Mutating a nanobody against the immunity protein Tai4

The target was Tai4, a type VI secretion system amidase immunity protein from Neisseria, or possibly one domain of it: MKQMLSIFLLLAIYILPAHAQQDSLLERRKLLQNWGFSHCLYHFGEGKWLKEDVGAASGVYFQAGGHQAPAYQAIKKFINNAMINSKETDSQNNKLIFYKCLKIYNSNEYKRMIKKMDKYS

The starting binder was a nanobody of 113 residues: QVQLQESGGGLVQPGGSLRLSCAASGTILSLSYMGWYRQAPGKERELVASINSRGNTLYAESVEGRFTISRDNVKNTLYLQMNSLKPEDTAMYYCRDFNTNSWGQGTQVTVSS

Predicted structure:
């Protein structure tokens, strides 16, 4: 009984830290992913109210985030390149910045880039 | 009340270095989200570098690789190490605590060619 209780406590100790670390990693990825969306709207969007709001949102995601500076630089570069290469407009010649930023956010290429940033987390 | 006091500005030649300090009271910098801003004459104030409560940093593209934000938790002081200074870095530099929206009074950096 005493040895069984001791083994149980050791297993609990090992299991709990591993689960907390995994949840923290997935949370850090989501925060970086969302930071990139806010960057996309900030950099390419127009209008004072929009830039103020998405600038504040980027601060929220950065403050909560867990990546080192090279991750943010890589995400900026990826998004800027993807946006420069996007030519879509609608029939009224709108630039569709929100649509394009969201399309990048949902892309498999962006999700793979976010995962690659784990080395800076 | 959070109080922030910048120091370390001055006149420096292009290519030179300066270290700015921001002494803080009424807050614990190791738990704070902090940043350095600059404002050149006739321009809007811009974020140059920031450090979050976990110690991770973010830099403006114009200063990446040249400036380093850091803090000393014992002295409760925020730093900005500025290397390879250029005339376009000339500005009043301010520290900010984002949590309380508190600002220092600023320190002038002048890079003269």
């Amino acid at each position: 009984m005493k040895q069984m209780l001791s083994i149980f406590l050791l297993l609990a100790i090992y299991i709990l830290p591993a689960h907390a670390q995994q949840d923290s990693l997935l949370e850090r990825r989501k925060l970086l992913q969302n930071w990139g969306f806010s960057h996309c709207l900030y950099h390419f969007g127009e209008g004072k109210w929009l830039k103020e709001d998405v600038g504040a949102a980027s601060g929220v995601y950065f403050q909560a985030g867990g990546h080192q500076a090279p991750a943010y630089q890589a995400i900026k570069k990826f998004i800027n390149n993807a946006m420069i290469n996007s030519k879509e407009t609608d029939s009224q010649n709108n630039k569709l910045i929100f649509y394009k930023c969201l399309k990048i956010y949902n892309s498999n290429e962006y999700k793979r880039m976010i995962k690659k940033m784990d080395k800076y987390s | 009340q959070v109080q922030l006091q910048e120091s370390g500005g001055g006149l420096v030649q292009p290519g030179g270095s300066l270290r700015l300090s921001c002494a803080a009271s009424g807050t614990i910098l190791s738990l704070s989200y902090m940043g350095w801003y600059r404002q050149a004459p006739g321009k809007e104030r811009e974020l140059v570098a920031s450090i979050n409560s976990r110690g991770n940093t973010l830099y403006a593209e114009s200063v990446e690789g040249r400036f380093t934000i850091s803090r000393d938790n014992v002295k409760n002081t925020l730093y900005l190490q500025m290397n390879s200074l250029k005339p376009e870095d000339t500005a009043m530099y301010y520290c900010r605590d984002f949590n309380t929206n508190s600002w220092g009074q600023g320190t002038q950096v002048t890079v003269s060619s």

The site ran from target G59 to K76, two helical stretches joined by a loop from G65 to Q68, and also took in W35 from an earlier helical stretch. It offered the aromatic rings of W35, F62 and Y72, the amide of Q63, and accessible backbone groups. All structures and effects on binding described here were computed, from a prediction model's assessment of the interface, and none was measured. Residues are numbered sequentially along each chain, without an antibody numbering scheme.

The nanobody engaged mainly through CDR2, its second antigen-binding loop. Binder N52 and S53 made hydrogen bonds around target F62 and Q63, binder L58 lay against the aromatic rings, and binder N56 and Y59 met target H67 and A69, respectively. Y33 from CDR1 and E64 from the framework completed the interface. Each mutant was built on the incumbent, the best design up to that point, and compared with it.

The first mutation, T57->Y, was predicted to be binding-neutral. The threonine had only grazed target F62, A69 and Y72, whereas the tyrosine rested against A69. The position evidently had room for a large ring, but covering a small alanine seemed to earn little. The starting design remained the incumbent.

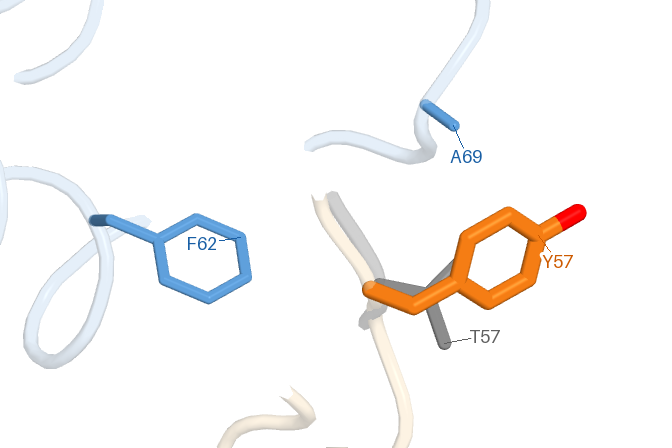
T57->Y beside target F62 and A69, with the old side chain in gray, the new one in orange and target residues in blue. Each close-up shows one of several predicted models, with close polar atoms joined by dashes; some don't hold up in repeat predictions, and the text doesn't count them.

Y33->N/N52->Q/N56->Q gave what was likely a far poorer binder than the incumbent. Binder Y33 had covered target G59, F62 and Q63, binder N52 had hydrogen-bonded to the backbone of target F62 and G65, and binder N56 had leaned on target H67. The mutant could not be placed reliably on the target. Glutamine keeps asparagine's amide but carries it one carbon farther out, which may have spoiled the backbone bonds, though losing the ring at 33 could have been enough.

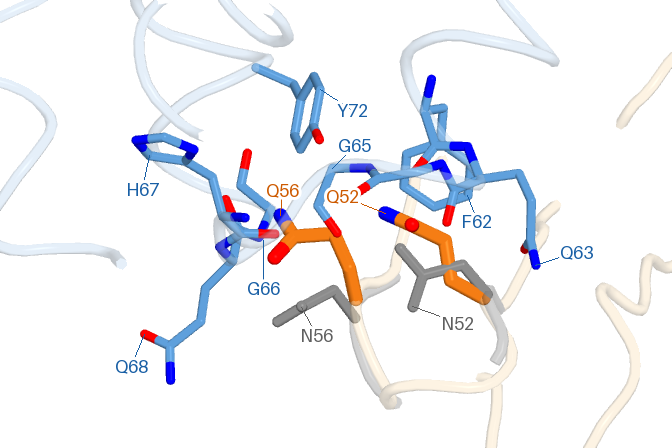
N52->Q/N56->Q laid onto the earlier design's pose, near target F62, Q63, G65 and H67.

Y33->V/S50->L/R54->Y greatly weakened predicted binding. Binder S50 had just brushed target F62, and binder R54 had skirted target A64, G65 and G66. No dependable arrangement of the new complex emerged. Valine probably could not span the surface that tyrosine had covered, and leucine may have crowded target F62, but the effects could not be separated.

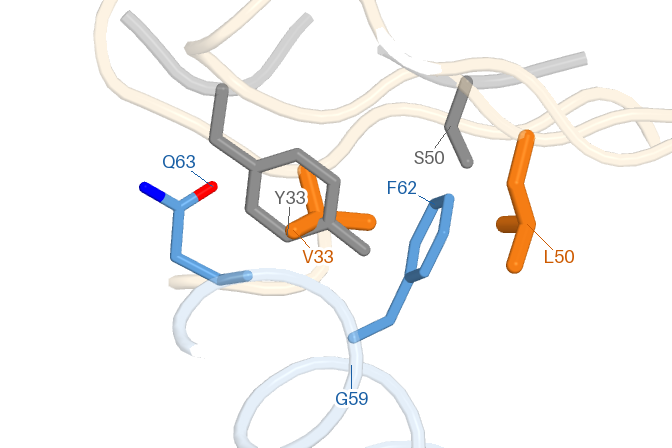
Y33->V/S50->L with target G59, F62 and Q63.

The N52->H/Y59->I mutations severely compromised computed affinity for the target, and the binding mode became uncertain. Binder Y59 had touched target A69 and bonded to target K76 through its own backbone, something isoleucine could in principle also do. That made position 52 a plausible culprit, since a bulkier imidazole might not fit where asparagine had lain against target F62 and Q63.

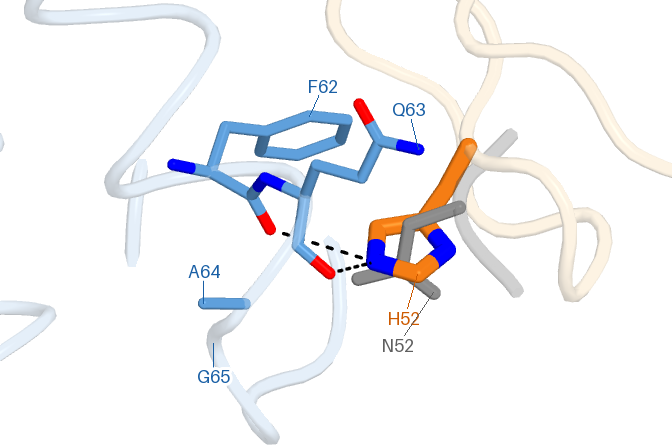
N52->H with target F62, Q63, A64 and G65.

Introduced into this binder, L58->G was a major setback for predicted binding. The leucine had nestled against target W35, F62 and Y72, and with glycine there the model found no convincing complex. Burying an aliphatic side chain among aromatic rings shields both from water. Glycine offers no such surface and also loosens the backbone, so this single mutation suggested that L58 was a hydrophobic anchor.

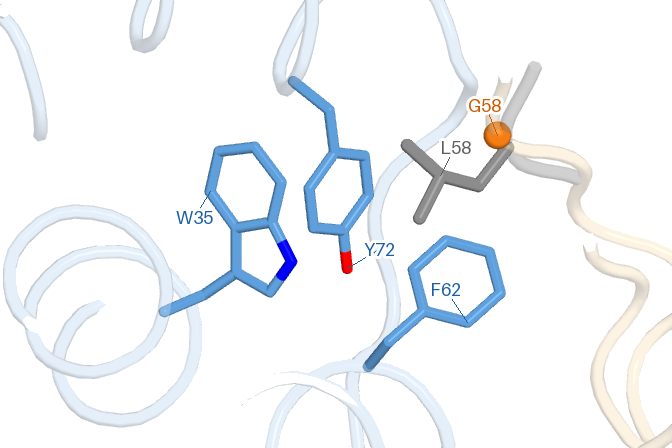
L58->G with target W35, F62 and Y72.

Y33->N on its own was a large loss for modelled binding, and it left the nanobody without a well-defined position. A glycine in a helix, such as target G59, leaves a shallow patch on which a flat ring can lie, and the tyrosine had reached across it to F62 and Q63. Asparagine was probably too short and polar to do the same. This mutation alone could have accounted for the result of the earlier triple mutant that contained it.

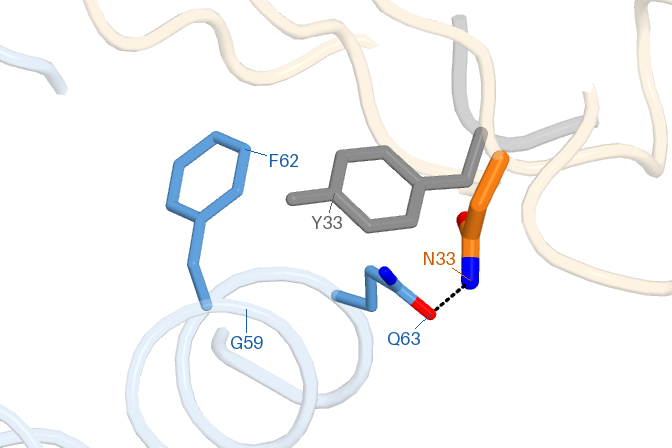
Y33->N with target G59, F62 and Q63.

With S53->Y/N56->D/L58->I, the nanobody was likely a much poorer binder than the incumbent. Binder S53 had hydrogen-bonded to target Q63 through both backbone and side chain, but the mutant's placement was too doubtful to read contacts from. Each mutation carried a possible cost: bulk at a close polar contact, a new charge beside target H67, and a differently branched side chain against the aromatic cluster.

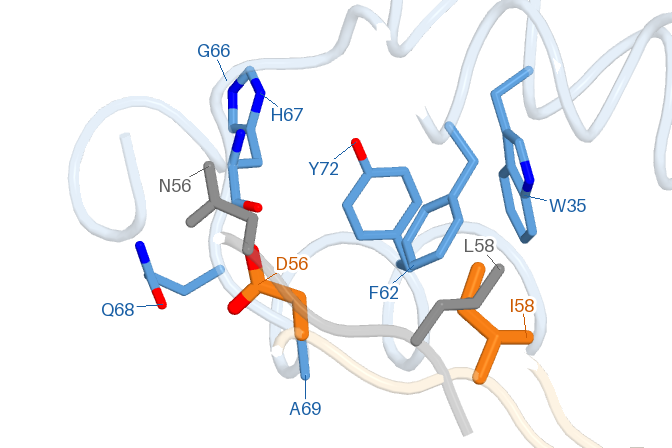
N56->D/L58->I among target residues including W35, F62, H67 and Y72.

S50->A/R54->K improved predicted binding. Where serine had hardly reached target F62, alanine settled against it, and where arginine had only skimmed the target, lysine hydrogen-bonded to the backbone of A64 and G65. A methyl group suits a phenyl ring, and an ammonium group suits the free carbonyls at the end of a helix, so either mutation or both may have helped. Both were carried forward in the new incumbent.

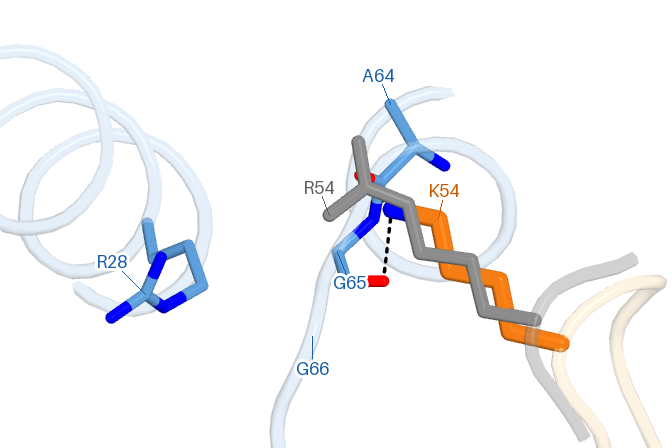
R54->K with target R28, A64, G65 and G66.

The N52->Y/N56->H mutations sharply reduced expected affinity. In the incumbent, binder N52 lay against target F62 and Q63 and bonded to the F62 backbone, while binder N56 rested on target G66 and H67. The mutant yielded no trustworthy complex. The rings may simply have been too large for positions so close to the target's main chain.

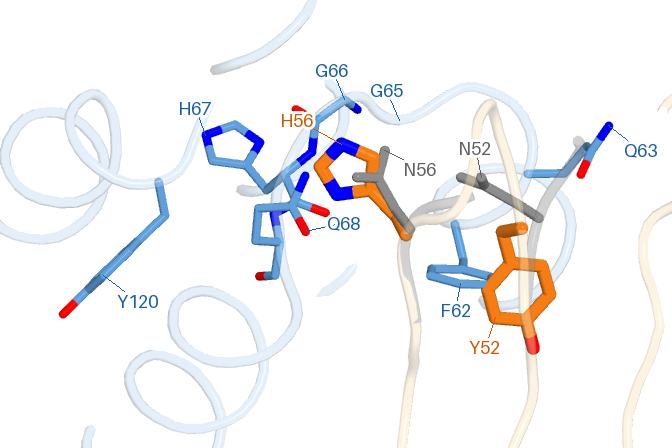
N52->Y/N56->H laid onto the earlier design's pose, near target F62, Q63, G66 and H67.

Introduced alone, N56->I was a setback for computed binding. The isoleucine contacted target Q68 in place of G66 and H67, and binder Y59 lost its contact with target A69. A branched, nonpolar side chain apparently suited this polar loop less well than asparagine, and the disturbance extended along CDR2.

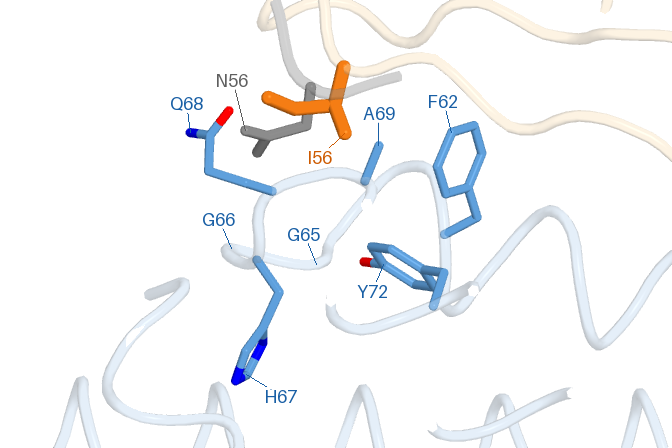
N56->I with target residues including G66, H67, Q68 and A69.

T57->P was a predicted loss for binding. Neither residue made more than glancing contact with the target, and the notable changes occurred elsewhere. Binder S53 lost its side-chain bond to target Q63, and binder K54 lost its bond to the backbone of target G65, although binder N52 gained one there. Proline restricts the backbone and lacks an amide hydrogen, so it may have shifted the loop unfavorably.

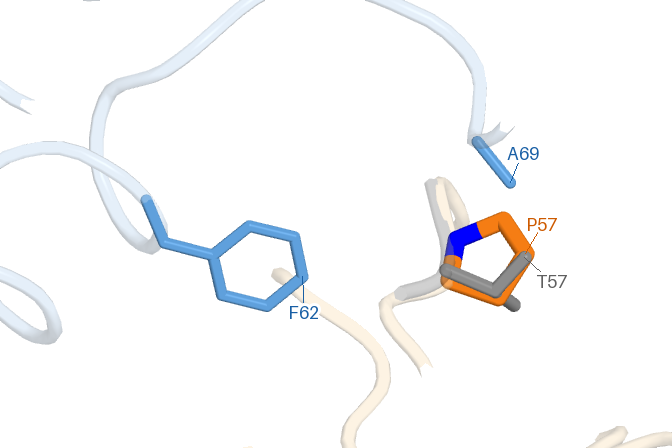
T57->P with target F62 and A69.

S32->N, in CDR1, likely made a better binder than the incumbent. Neither serine nor asparagine kept up any contact with the target, so the contacts did not explain the gain. An influence on the loop holding the neighboring Y33 was possible but unproven. This mutant became the incumbent, carrying N32 along with A50 and K54.

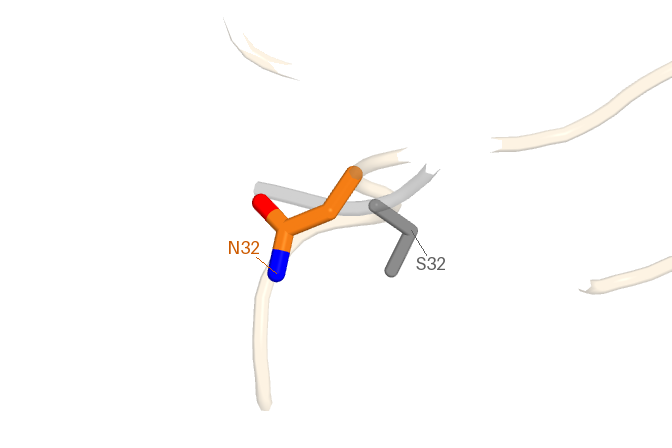
S32->N, with no target residue close enough to be drawn.

A50->T/N52->S weakened modelled binding by a wide margin, and no clear binding mode remained. Both original residues had pressed against target F62. Threonine added bulk and a hydroxyl beside that ring, while serine may have been too short to reach the backbone as asparagine had. Mutants with smaller and larger residues at 52 had now both fared badly, though always alongside other mutations.

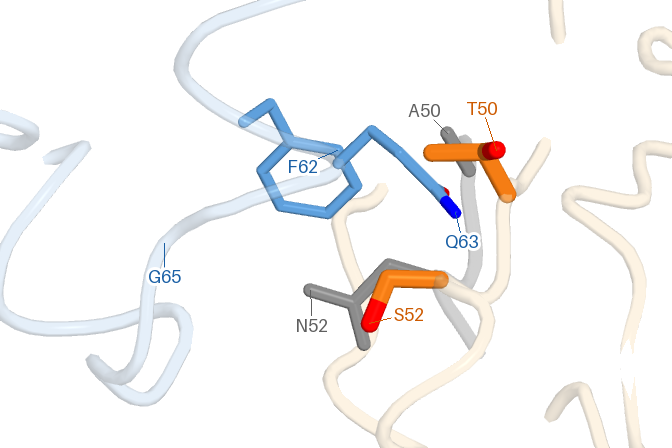
A50->T/N52->S with target F62, Q63 and G65.

The T57->A mutation left predicted affinity about where it was. In this incumbent, binder T57 shared a backbone-to-backbone hydrogen bond with target A69, whereas the alanine only brushed that region. Binder S53 also lost its bonds to target Q63, while binder Y33 gained one to the backbone of target G59. These shifts may have offset one another, and the threonine side chain appeared dispensable. The incumbent was unchanged.

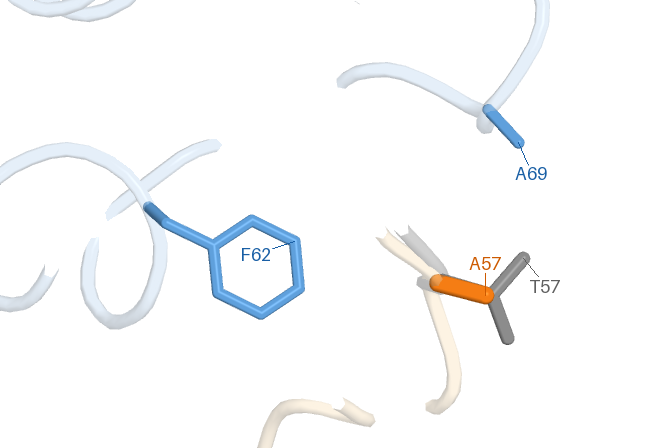
T57->A with target F62 and A69.

Introduced together, L31->N/T57->A/F98->P were an improvement for predicted binding. Binder L31 had made no lasting contact, but N31 bonded through its backbone to target Q63, and binder Y33 exchanged its packing against Q63 for a bond from its own backbone. Binder A57 this time kept the backbone bond with target A69, and position 98, in CDR3, had no stable contact before or after. Since T57->A alone had been neutral, better engagement of Q63 by CDR1 was an attractive explanation, but no single mutation could be credited. All three passed into the new incumbent.

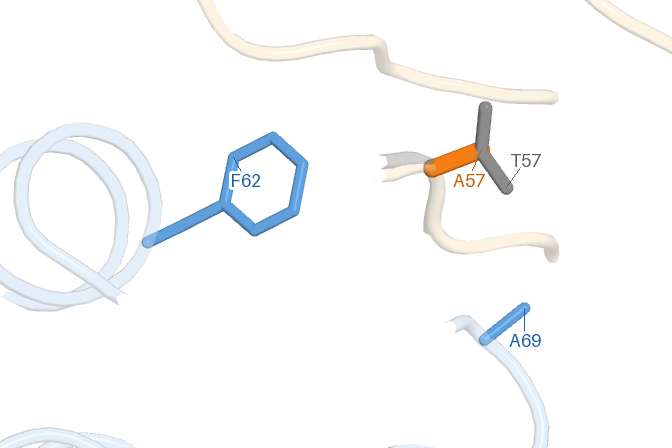
T57->A, from the triple mutant, with target F62 and A69.

S53->I/L58->I was a large loss for computed binding. Isoleucine at 53 gave up the serine's hydrogen bonds to target Q63 and scarcely reached that residue. Isoleucine at 58 still met target F62 and Y72 but no longer W35. Leucine and isoleucine have the same atoms, so the missing contact suggested that shape mattered here as well as hydrophobicity, although the lost polar bonds could equally have driven the result.

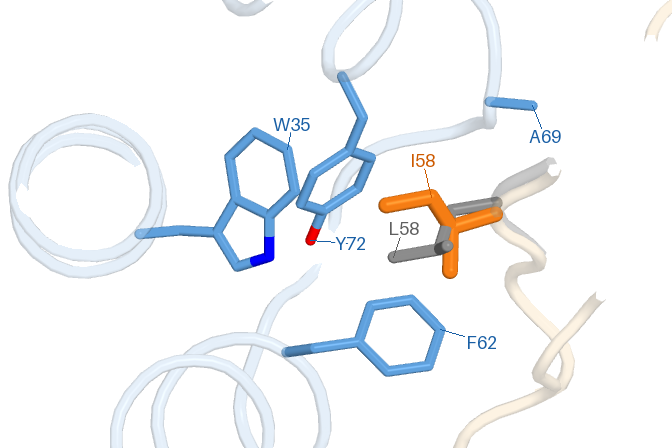
L58->I with target W35, F62, A69 and Y72.

N56->D/Y59->D likely produced a far poorer binder than the incumbent. Binder residue 56 moved from target H67 to F62, and residue 59 kept its backbone bond to target K76 but came away from A69. Binder K54, A57 and E64 lost interactions with target A64, A69 and Q73, respectively, while binder L47 gained a backbone bond to target Y42. Such scattered changes suggested that the nanobody had shifted, perhaps because carboxylates are costly to bury.

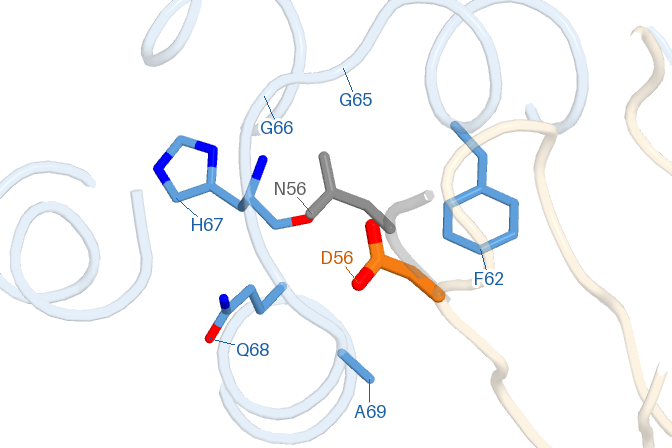
N56->D with target residues including F62, G66, H67 and A69.

N52->G/L58->I strongly weakened predicted binding, leaving no reliable picture of the complex. Glycine removed the amide that had bonded to the backbone of target F62, and isoleucine reshaped the contact with the aromatic cluster. The pair probably undermined the hold on F62 from both positions.

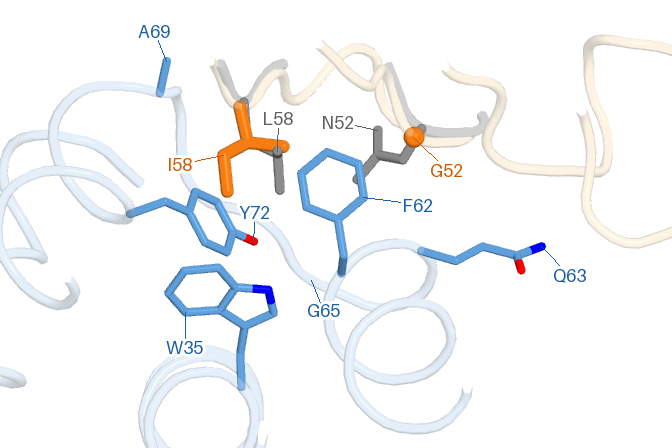
N52->G/L58->I with target residues including W35, F62, Q63 and Y72.

The Y33->L/N52->Y mutations badly compromised expected affinity, and the model could not settle on a placement. Leucine kept hydrophobic character at 33 but lacked the flat ring that had lain over target G59 and F62. A ring at 52 did not compensate, presumably because it crowded the spot where asparagine had bonded to the target backbone.

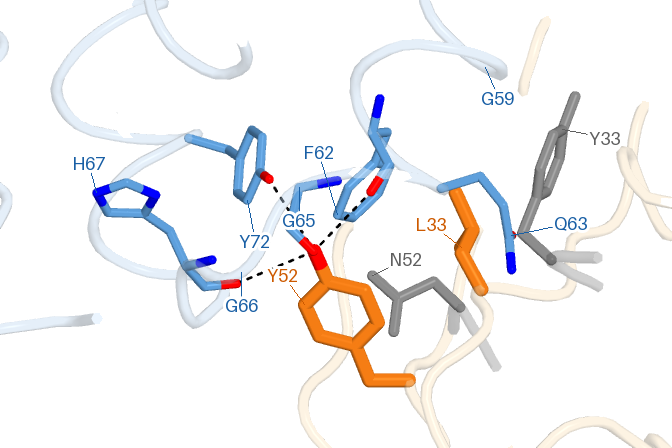
Y33->L/N52->Y with target residues including G59, F62, Q63 and G65.

The best design overall carried L31->N/S32->N/S50->A/R54->K/T57->A/F98->P. It was predicted to bind far better than the starting nanobody, and its interface was modelled with confidence.

Its sequence was: QVQLQESGGGLVQPGGSLRLSCAASGTILSNNYMGWYRQAPGKERELVAAINSKGNALYAESVEGRFTISRDNVKNTLYLQMNSLKPEDTAMYYCRDPNTNSWGQGTQVTVSS

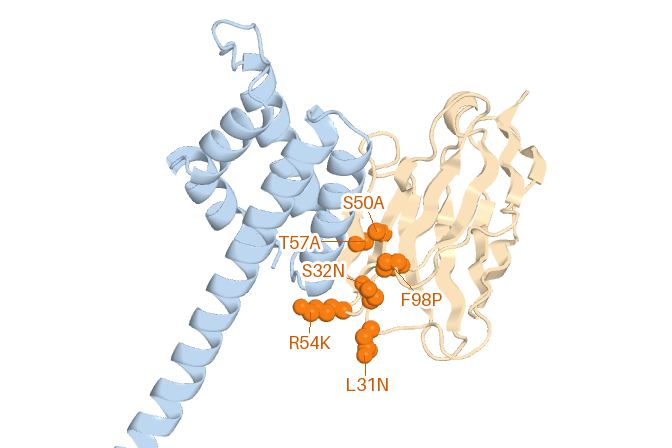
The whole final complex, with the target in pale blue, the binder in pale orange and the side chains that differ from the start as orange spheres.

The predictions favored a binder that surrounded target F62 with closely fitted side chains and supplied target Q63 with hydrogen bonds. The firmest evidence, from single mutations, supported tyrosine at binder position 33, over target G59 and F62, and leucine at 58, against target W35, F62 and Y72. Asparagine was also preferred to isoleucine at 56, beside target H67. Every mutant that replaced binder N52 or S53 fared far worse, which pointed to compact polar residues facing the target's F62 backbone and Q63, although neither position was tested alone.

Around that core, the predictions favored binder A50 against target F62 together with binder K54 at the backbone of target A64 and G65. They also favored binder N32, for no evident reason, and the combination that brought the backbone of binder N31 to target Q63. Binder position 57, whose backbone paired with target A69, accepted threonine, alanine or tyrosine, while binder Y59 and E64 stayed along target A69, Q73 and K76. The changes to avoid, by these predictions, were proline at 57 and smaller side chains at 33 or 58 and, on the weaker evidence of combined mutations, any resizing of 52, bulk at 50 or 53, isoleucine at 58 and aspartate at 56 or 59.